# A nanobody against a mitochondrial rRNA methyltransferase

The starting design is a 126-residue nanobody that sits on a mostly helical face of mitochondrial rRNA methyltransferase 2 from Neoptera. Every structure and outcome here is computed, and none comes from measurement.

Target sequence: MQLRSLPVLILSAINFSTSEVMCKINPKNAKGGSSNNWLRRHLNDPYVELAKNKNYRCRSAFKLLEIDSKLKLFQPGQCVVDCGAAPGSWSQVAVSKTNANGKNENLPKGKVISIDKLQIHPIEGAIILGNLDFTAPEAMVKLTEALDNKQTDIVLSDMAPNSSGIKSMDHDRIMALAFDALRFALQVTKIGGSLVIKIWDGSDTQELFKNMQKHYKIVRRFKPKASHQDSSELFLVAKEFKGP

Starting nanobody: EVQLVESGGGLVQPGGSLRLSCAASGRYFSSYDVAWYRQAPGKGRELVAGITYRGSTNYADSVKGRFTISRDNAKNTLYLQMNSLRPEDTAVYYCAAGLGLGGFEGGGGEKGYDYWGQGTLVTVSS

Computed backbone of the complex, before any changes:
């Protein structure tokens, strides 16, 4: 029997080489922090090795797994939209946790929609919307079609801007993406649904946090162990959507 | 937290003009949909005009062609230019802001706006 062919085909389709590591890692401010320091930490990071061993596309998968472990985000049968999905590690987690590939016949089959302006290599069980800017008007049309005009249980946003090299501009850009993700979530989320948004923490995080509190019963700040501790990376996690 | 403060209300004769301003606090005004509502004495609050974070506008039928909504994101300010004023335009005018689904684009009405000002009175008197 050719049990090896299935794992090999998955690895071949993913094409998970060092030259293609698009883990959506944004180096801390190139002017304030050396990209050499970020690269040094990444090369020595035990989560990078663990991601390879578990067939995840990058270490960011463990950030989402930690959030789910602590805050109980996923259940089989749920519908999830993954904004900023490339290379797809969060989508891999979502497909597994919601049974979106249908591999567990005893559980409800979920749905995962993955969108990113970068290419996303295919993921069994996910609807892939690669090479599509989430902020563009045509993205909303395609997302709505992929949702089949239904509501979602979870919106995930691991979006970050391309670095301009100007710290204040990069911060404003990630916050604009975060507001766009929240706006989308308000339009499509079921009552009781959840939202996860990556930001770079700062004094103005509170404005986004307060907006989330108006629409969700529970909002938490969360810093995963898998995040580099000297980064400003922070996740805002909202649960129990109250309606727009 | 967004705070909204209206100004520019007053007494004006029918056919006159008035410009309302709404100053918004916060660092992300440009991310909000904003709108003008009004409430006449003894009546419910109604949408006058809205403008989305992307700049798309909409107007109540009763004010189309007479009122113009605009925003200046650099100054965190929303405006309402009111021309050809009529006695039935007499109301307290409110500035509102939210992250979508408000007024006209999302179909959510007033519930789509999370932040409201205290209002400014416009009186159109013959």

Numbering is sequential along each chain, with no antibody scheme. Every residue named from 135 upward belongs to the target, and the rest belong to the binder.

The binder's CDR1 lies across the target's Met175 and Phe179 and the acidic Asp204 and Glu207. CDR2 reaches Arg183 and Thr135, while CDR3 covers Leu182 and Leu186 and extends to Asn211, Lys214 and His215.

## The CDR1 and CDR3 footprint

Binder Tyr28 rests against Met175, Phe179, Asp204 and Glu207 and hydrogen-bonds to Asp204. What does Y28W do to binding?

Prediction: It enhances binding. Tryptophan keeps those contacts and adds Asp172 and Ala176, so its larger ring probably helps by covering more of the helix. This mutant becomes the best design so far.

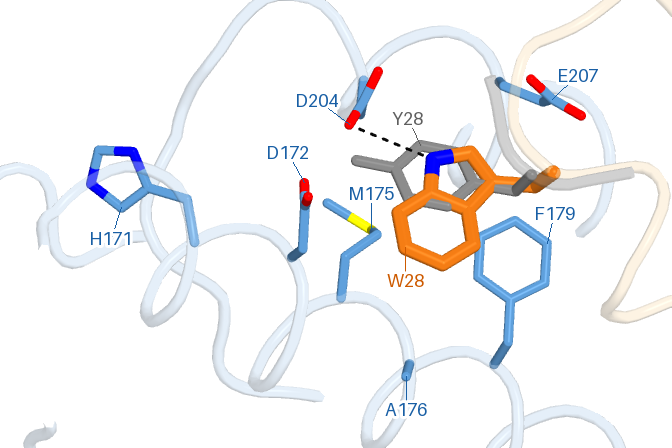
Y28W beside target Met175, Phe179 and Asp204, with the old side chain gray, the new one orange and target residues blue. In every panel, a dashed line is a polar contact in that particular model; the text counts only contacts that most of the models share.

Binder Tyr115 hydrogen-bonds to Asn211 and lies against both it and Lys214. Does Y115S do anything to binding?

Prediction: Yes, it weakens it greatly. Serine only grazes Lys214, and binder Tyr32 loses its packing against Asn211. A new salt bridge from binder Asp114 to Lys214 apparently cannot make up for the ring and its far-reaching hydroxyl. Tyr115 stays.

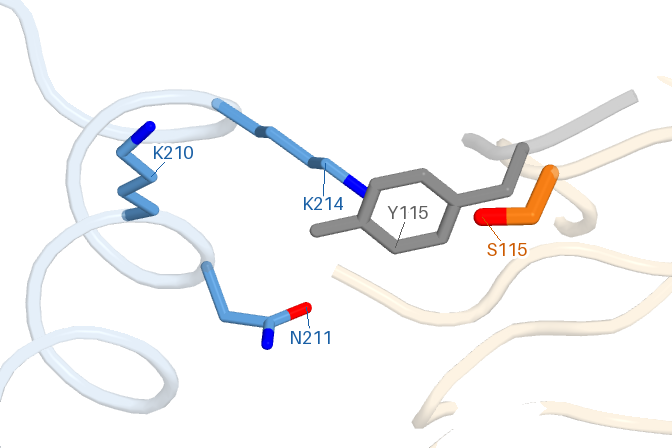
Y115S with target Lys210, Asn211 and Lys214.

Binder Gly100 has no lasting contact with the target. Is binding lost or gained with G100Q?

Prediction: Binding declines. Glutamine gains a contact with Pro244, so the contacts do not explain the result. The loop may need the backbone freedom of glycine, which is retained.

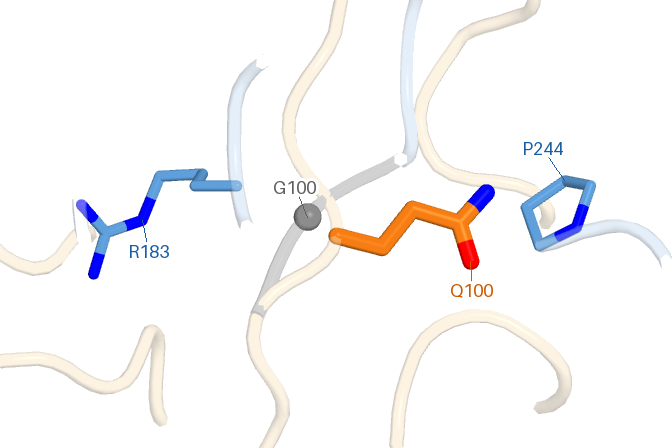
G100Q with target Arg183 and Pro244.

Binder Ser31 touches Phe179, and its backbone hydrogen-bonds to Arg183. Is the S31Q mutant expected to keep, gain or lose binding?

Prediction: It is likely to gain binding. Glutamine preserves both contacts and adds a side-chain hydrogen bond to Arg183, the probable source of the gain, although binder Trp28 slips off Ala176. The best design so far now carries Y28W/S31Q.

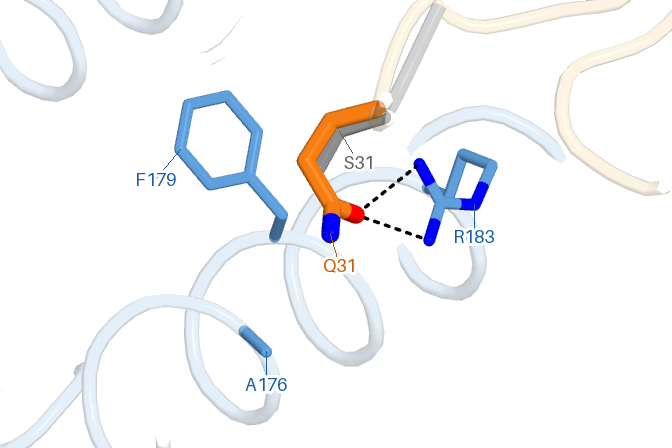
S31Q with target Ala176, Phe179 and Arg183.

## CDR1 at the acidic edge

Binder Arg27 now forms salt bridges with Asp172 and Asp204 and leans on the latter. Does R27K improve binding?

Prediction: No, it is roughly neutral. Lysine makes the same contacts, which suggests that positive charge matters more here than the shape of the group carrying it. Arg27 stays.

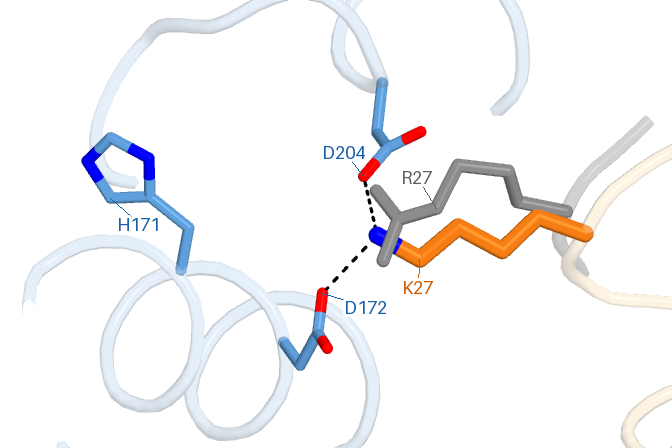
R27K with target His171, Asp172 and Asp204.

Binder Trp28 spans Asp172, Met175, Phe179, Asp204 and Glu207, with a hydrogen bond to Asp204. How should W28A rank against the best design so far?

Prediction: Below it. Alanine still touches Phe179 and Glu207 and makes a backbone hydrogen bond to the latter, but loses the other partners. Binder Arg27 also gives up its bridge to Asp172. A methyl group seems too small for this surface, and Trp28 is retained.

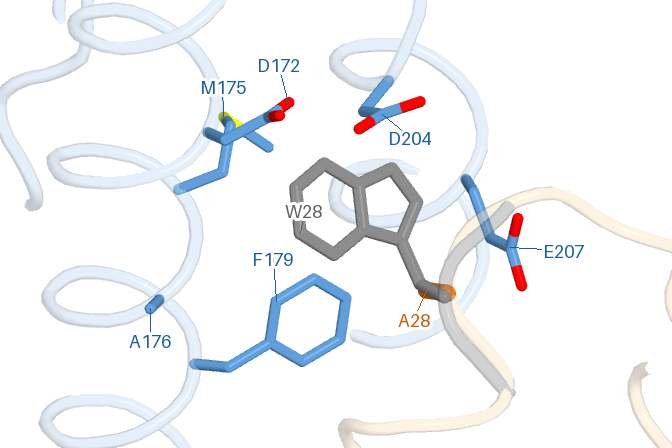
W28A with target Asp172, Met175, Phe179, Asp204 and Glu207.

## Around the target's Leu186 and Asn211

Binder Tyr53 lies against Arg183, Leu101 touches Leu186, Gln187 and Pro244, and Lys111 has no stable target partner. What does Y53N/L101P/K111L do to binding?

Prediction: It impairs binding. Pro101 keeps the leucine's partners and Leu111 reaches Pro244, but Asn53 only brushes Asp180 and Arg183. Binder Trp28, Gln31 and Arg54 lose hydrogen bonds to the target. A looser fit around Arg183 may contribute, though no single mutation can be blamed. None is kept.

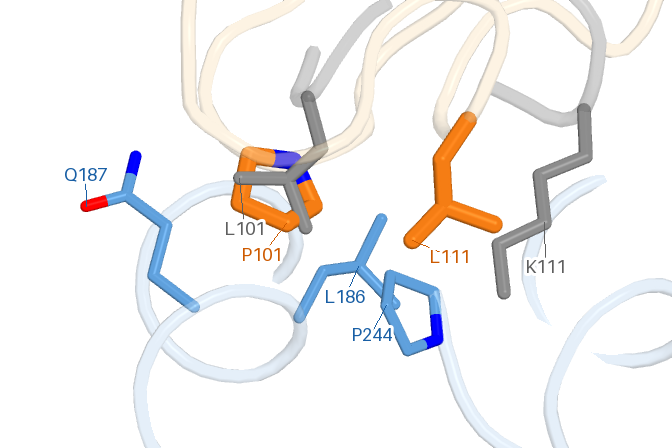
L101P/K111L with target Leu186, Gln187 and Pro244.

Binder Tyr32 hydrogen-bonds to Glu207 and Asn211 and rests against Asn211. Does Y32F affect binding at all?

Prediction: Yes, it weakens it. Phenylalanine makes neither bond and scarcely meets Asn211, which also loses contact with binder Leu99. Only the hydroxyl is removed, so its bonds probably anchor this region. Tyr32 stays.

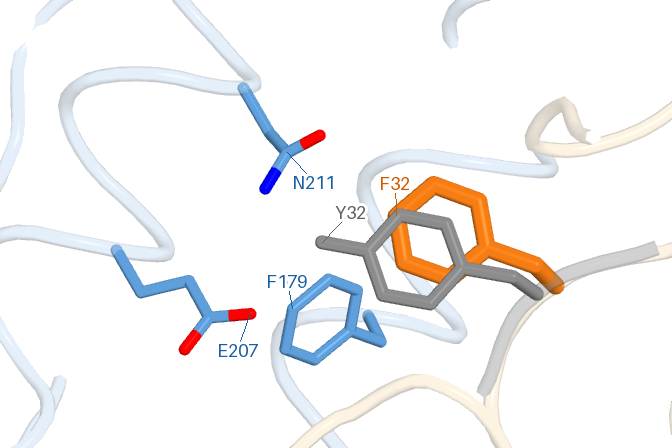
Y32F with target Phe179, Glu207 and Asn211.

Binder Leu101 sits against Leu186, Gln187 and Pro244. Is binding lost or gained with L101Y?

Prediction: Neither, it is roughly preserved. Tyrosine keeps Leu186 and Pro244 but not Gln187, suggesting that a ring can cover this nonpolar patch about as well as leucine does. The mutation is not carried forward.

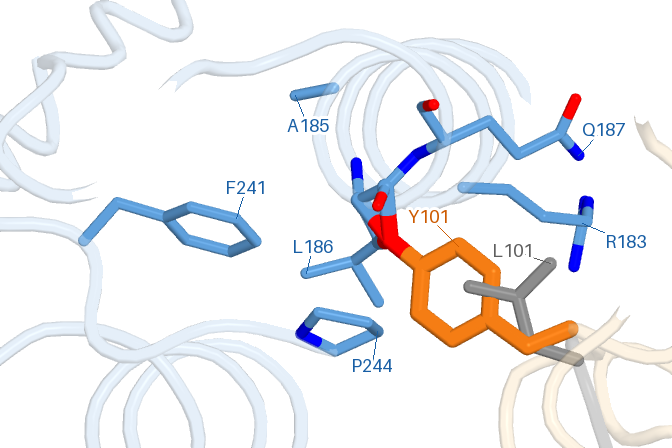
L101Y with target Leu186, Gln187 and Pro244.

## Across the helical face

Binder Trp28 covers nonpolar Met175 and Phe179 as well as acidic Asp172, Asp204 and Glu207. Is the W28K mutant expected to keep, gain or lose binding?

Prediction: It is likely to lose binding. Lysine forms a salt bridge with Asp204 and still meets Phe179 and Glu207, but leaves Asp172 and Met175. Complementary charge seems a poor trade for a broad aromatic surface, so Trp28 remains.

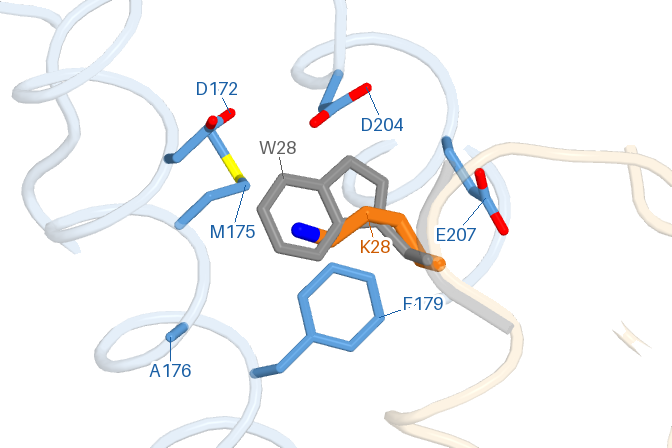
W28K with target Asp172, Met175, Phe179 and Asp204.

Binder Tyr53 contacts Arg183, Leu101 meets Leu186, Gln187 and Pro244, and Tyr115 hydrogen-bonds to Asn211 while resting on Lys214. Does Y53Q/L101A/Y115E improve binding?

Prediction: No, it makes binding much worse. Gln53 still meets Arg183, but Ala101 has no lasting contact, and Glu115 trades the tyrosine's interactions for a salt bridge with Lys214. The result echoes Y115S, although the other mutations may share the blame. All are set aside.

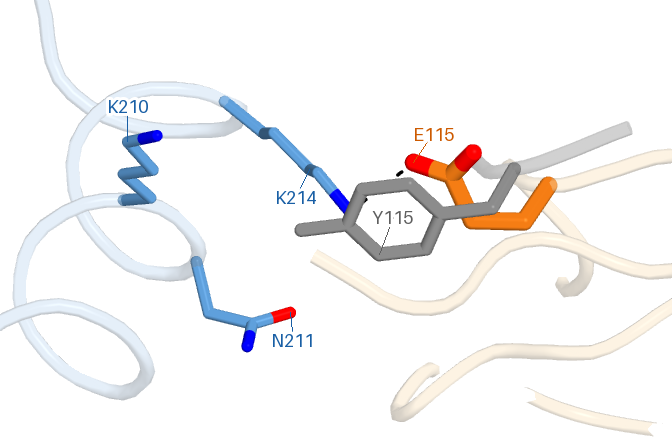
Y115E with target Lys210, Asn211 and Lys214.

Binder Trp28 covers the Met175 patch and hydrogen-bonds to Asp204, Gln31 touches Phe179 and bonds to Arg183, and Tyr53 flanks that arginine. How should W28F/Q31M/Y53S rank against the best design so far?

Prediction: Below it. Phe28 loses Asp172 and the bond to Asp204. Met31 adds Ala176 but keeps only the backbone bond to Arg183, which Ser53 hardly reaches. Lost hydrogen bonds and thinner packing are both plausible causes that this mutant cannot separate. It is not kept.

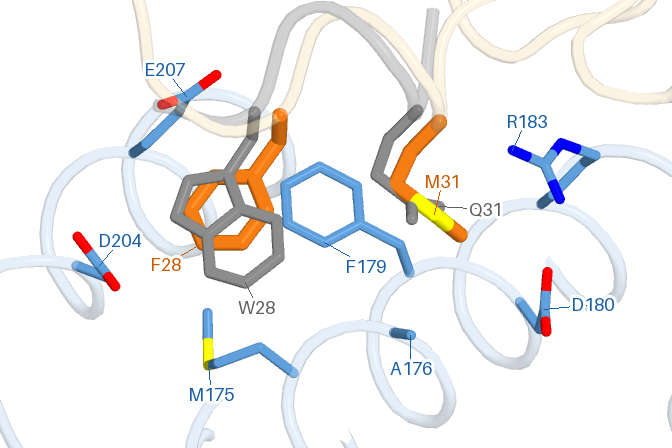
W28F/Q31M with target Ala176, Phe179, Arg183 and Asp204.

Binder Trp28 lies over Asp172, Met175, Phe179, Asp204 and Glu207, whereas Thr57 in CDR2 and Glu105 in CDR3 make no persistent target contact. What does W28Y/T57I/E105F do to binding?

Prediction: It enhances binding. Tyr28 leaves Asp172 but hydrogen-bonds to both His171 and Asp204, and the backbone of binder Arg27 bonds to Glu207. Neither Ile57 nor Phe105 settles on the target. Since tryptophan outranks tyrosine in the starting design, these two may act indirectly, but the contacts do not establish the cause. This mutant becomes the best design so far.

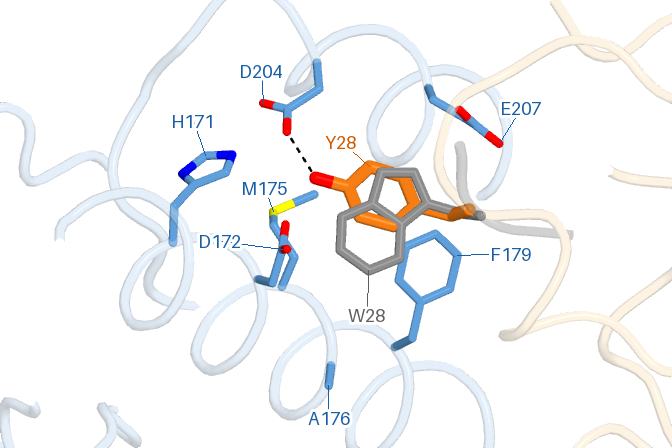
W28Y with target His171, Met175, Phe179 and Asp204.

Binder Tyr28 hydrogen-bonds to His171 and Asp204, Tyr32 bonds to Glu207 and Asn211, and Leu99 nestles among Phe179, Leu182, Arg183 and Asn211. Does Y28F/Y32D/L99I do anything to binding?

Prediction: Yes, it weakens it greatly. The mutant cannot be placed reliably on the target, so its contacts are unknown. Removing both hydroxyls, putting an acid near Glu207 and reshaping residue 99 could each contribute. None of these mutations is kept.

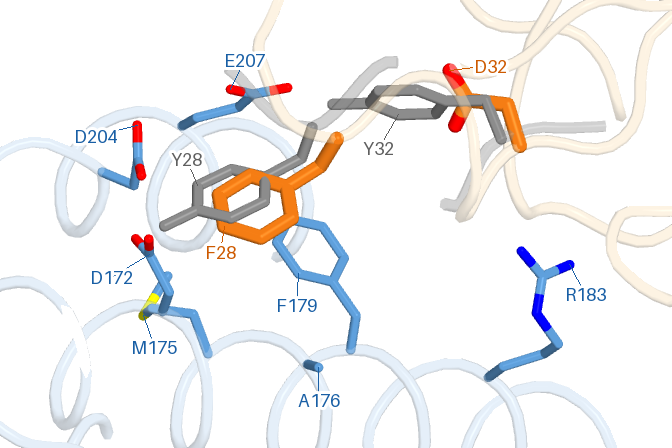
Y28F/Y32D with target Phe179, Arg183, Asp204 and Glu207.

## The whole interface

The best design overall carries S31Q/T57I/E105F, with tyrosine again at position 28. It is predicted to bind far better than the start, and its interface is modelled with confidence.

Final nanobody: EVQLVESGGGLVQPGGSLRLSCAASGRYFSQYDVAWYRQAPGKGRELVAGITYRGSINYADSVKGRFTISRDNAKNTLYLQMNSLRPEDTAVYYCAAGLGLGGFFGGGGEKGYDYWGQGTLVTVSS

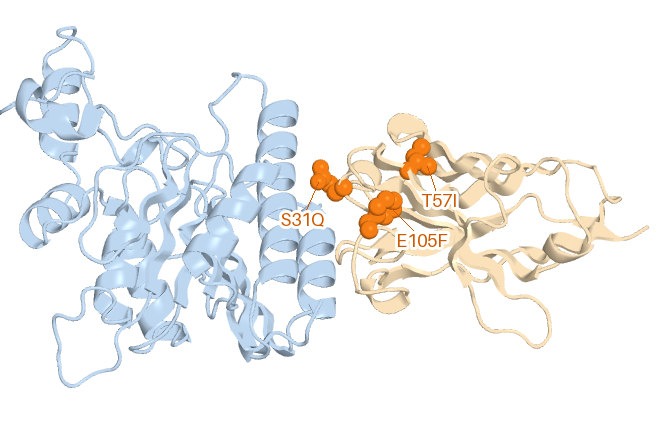
The final complex, with the target pale blue, the binder pale orange and the side chains that differ from the start as orange spheres.

In the binder's CDR1, the predictions favor a positive charge at 27, arginine or lysine, facing the target's Asp172 and Asp204. At 28 they favor tyrosine or tryptophan, rings that cover Met175 and Phe179 while donating a hydrogen bond to Asp204. Glutamine at 31 offers a further bond to Arg183, and tyrosines at 32 and 115 engage Asn211.

Leu99 and Tyr53 supply packing around the target's Phe179 and Arg183, though neither is varied alone. Position 101 accepts leucine or tyrosine, and glycine is preferred to glutamine at 100. Ile57 and Phe105 accompany a predicted gain without a clear role.

The predictions argue against shrinking the rings at 28 and 115, removing the hydroxyl at 32, or giving up an aromatic contact for a salt bridge. On this face they favor side chains that pack and hydrogen-bond at once.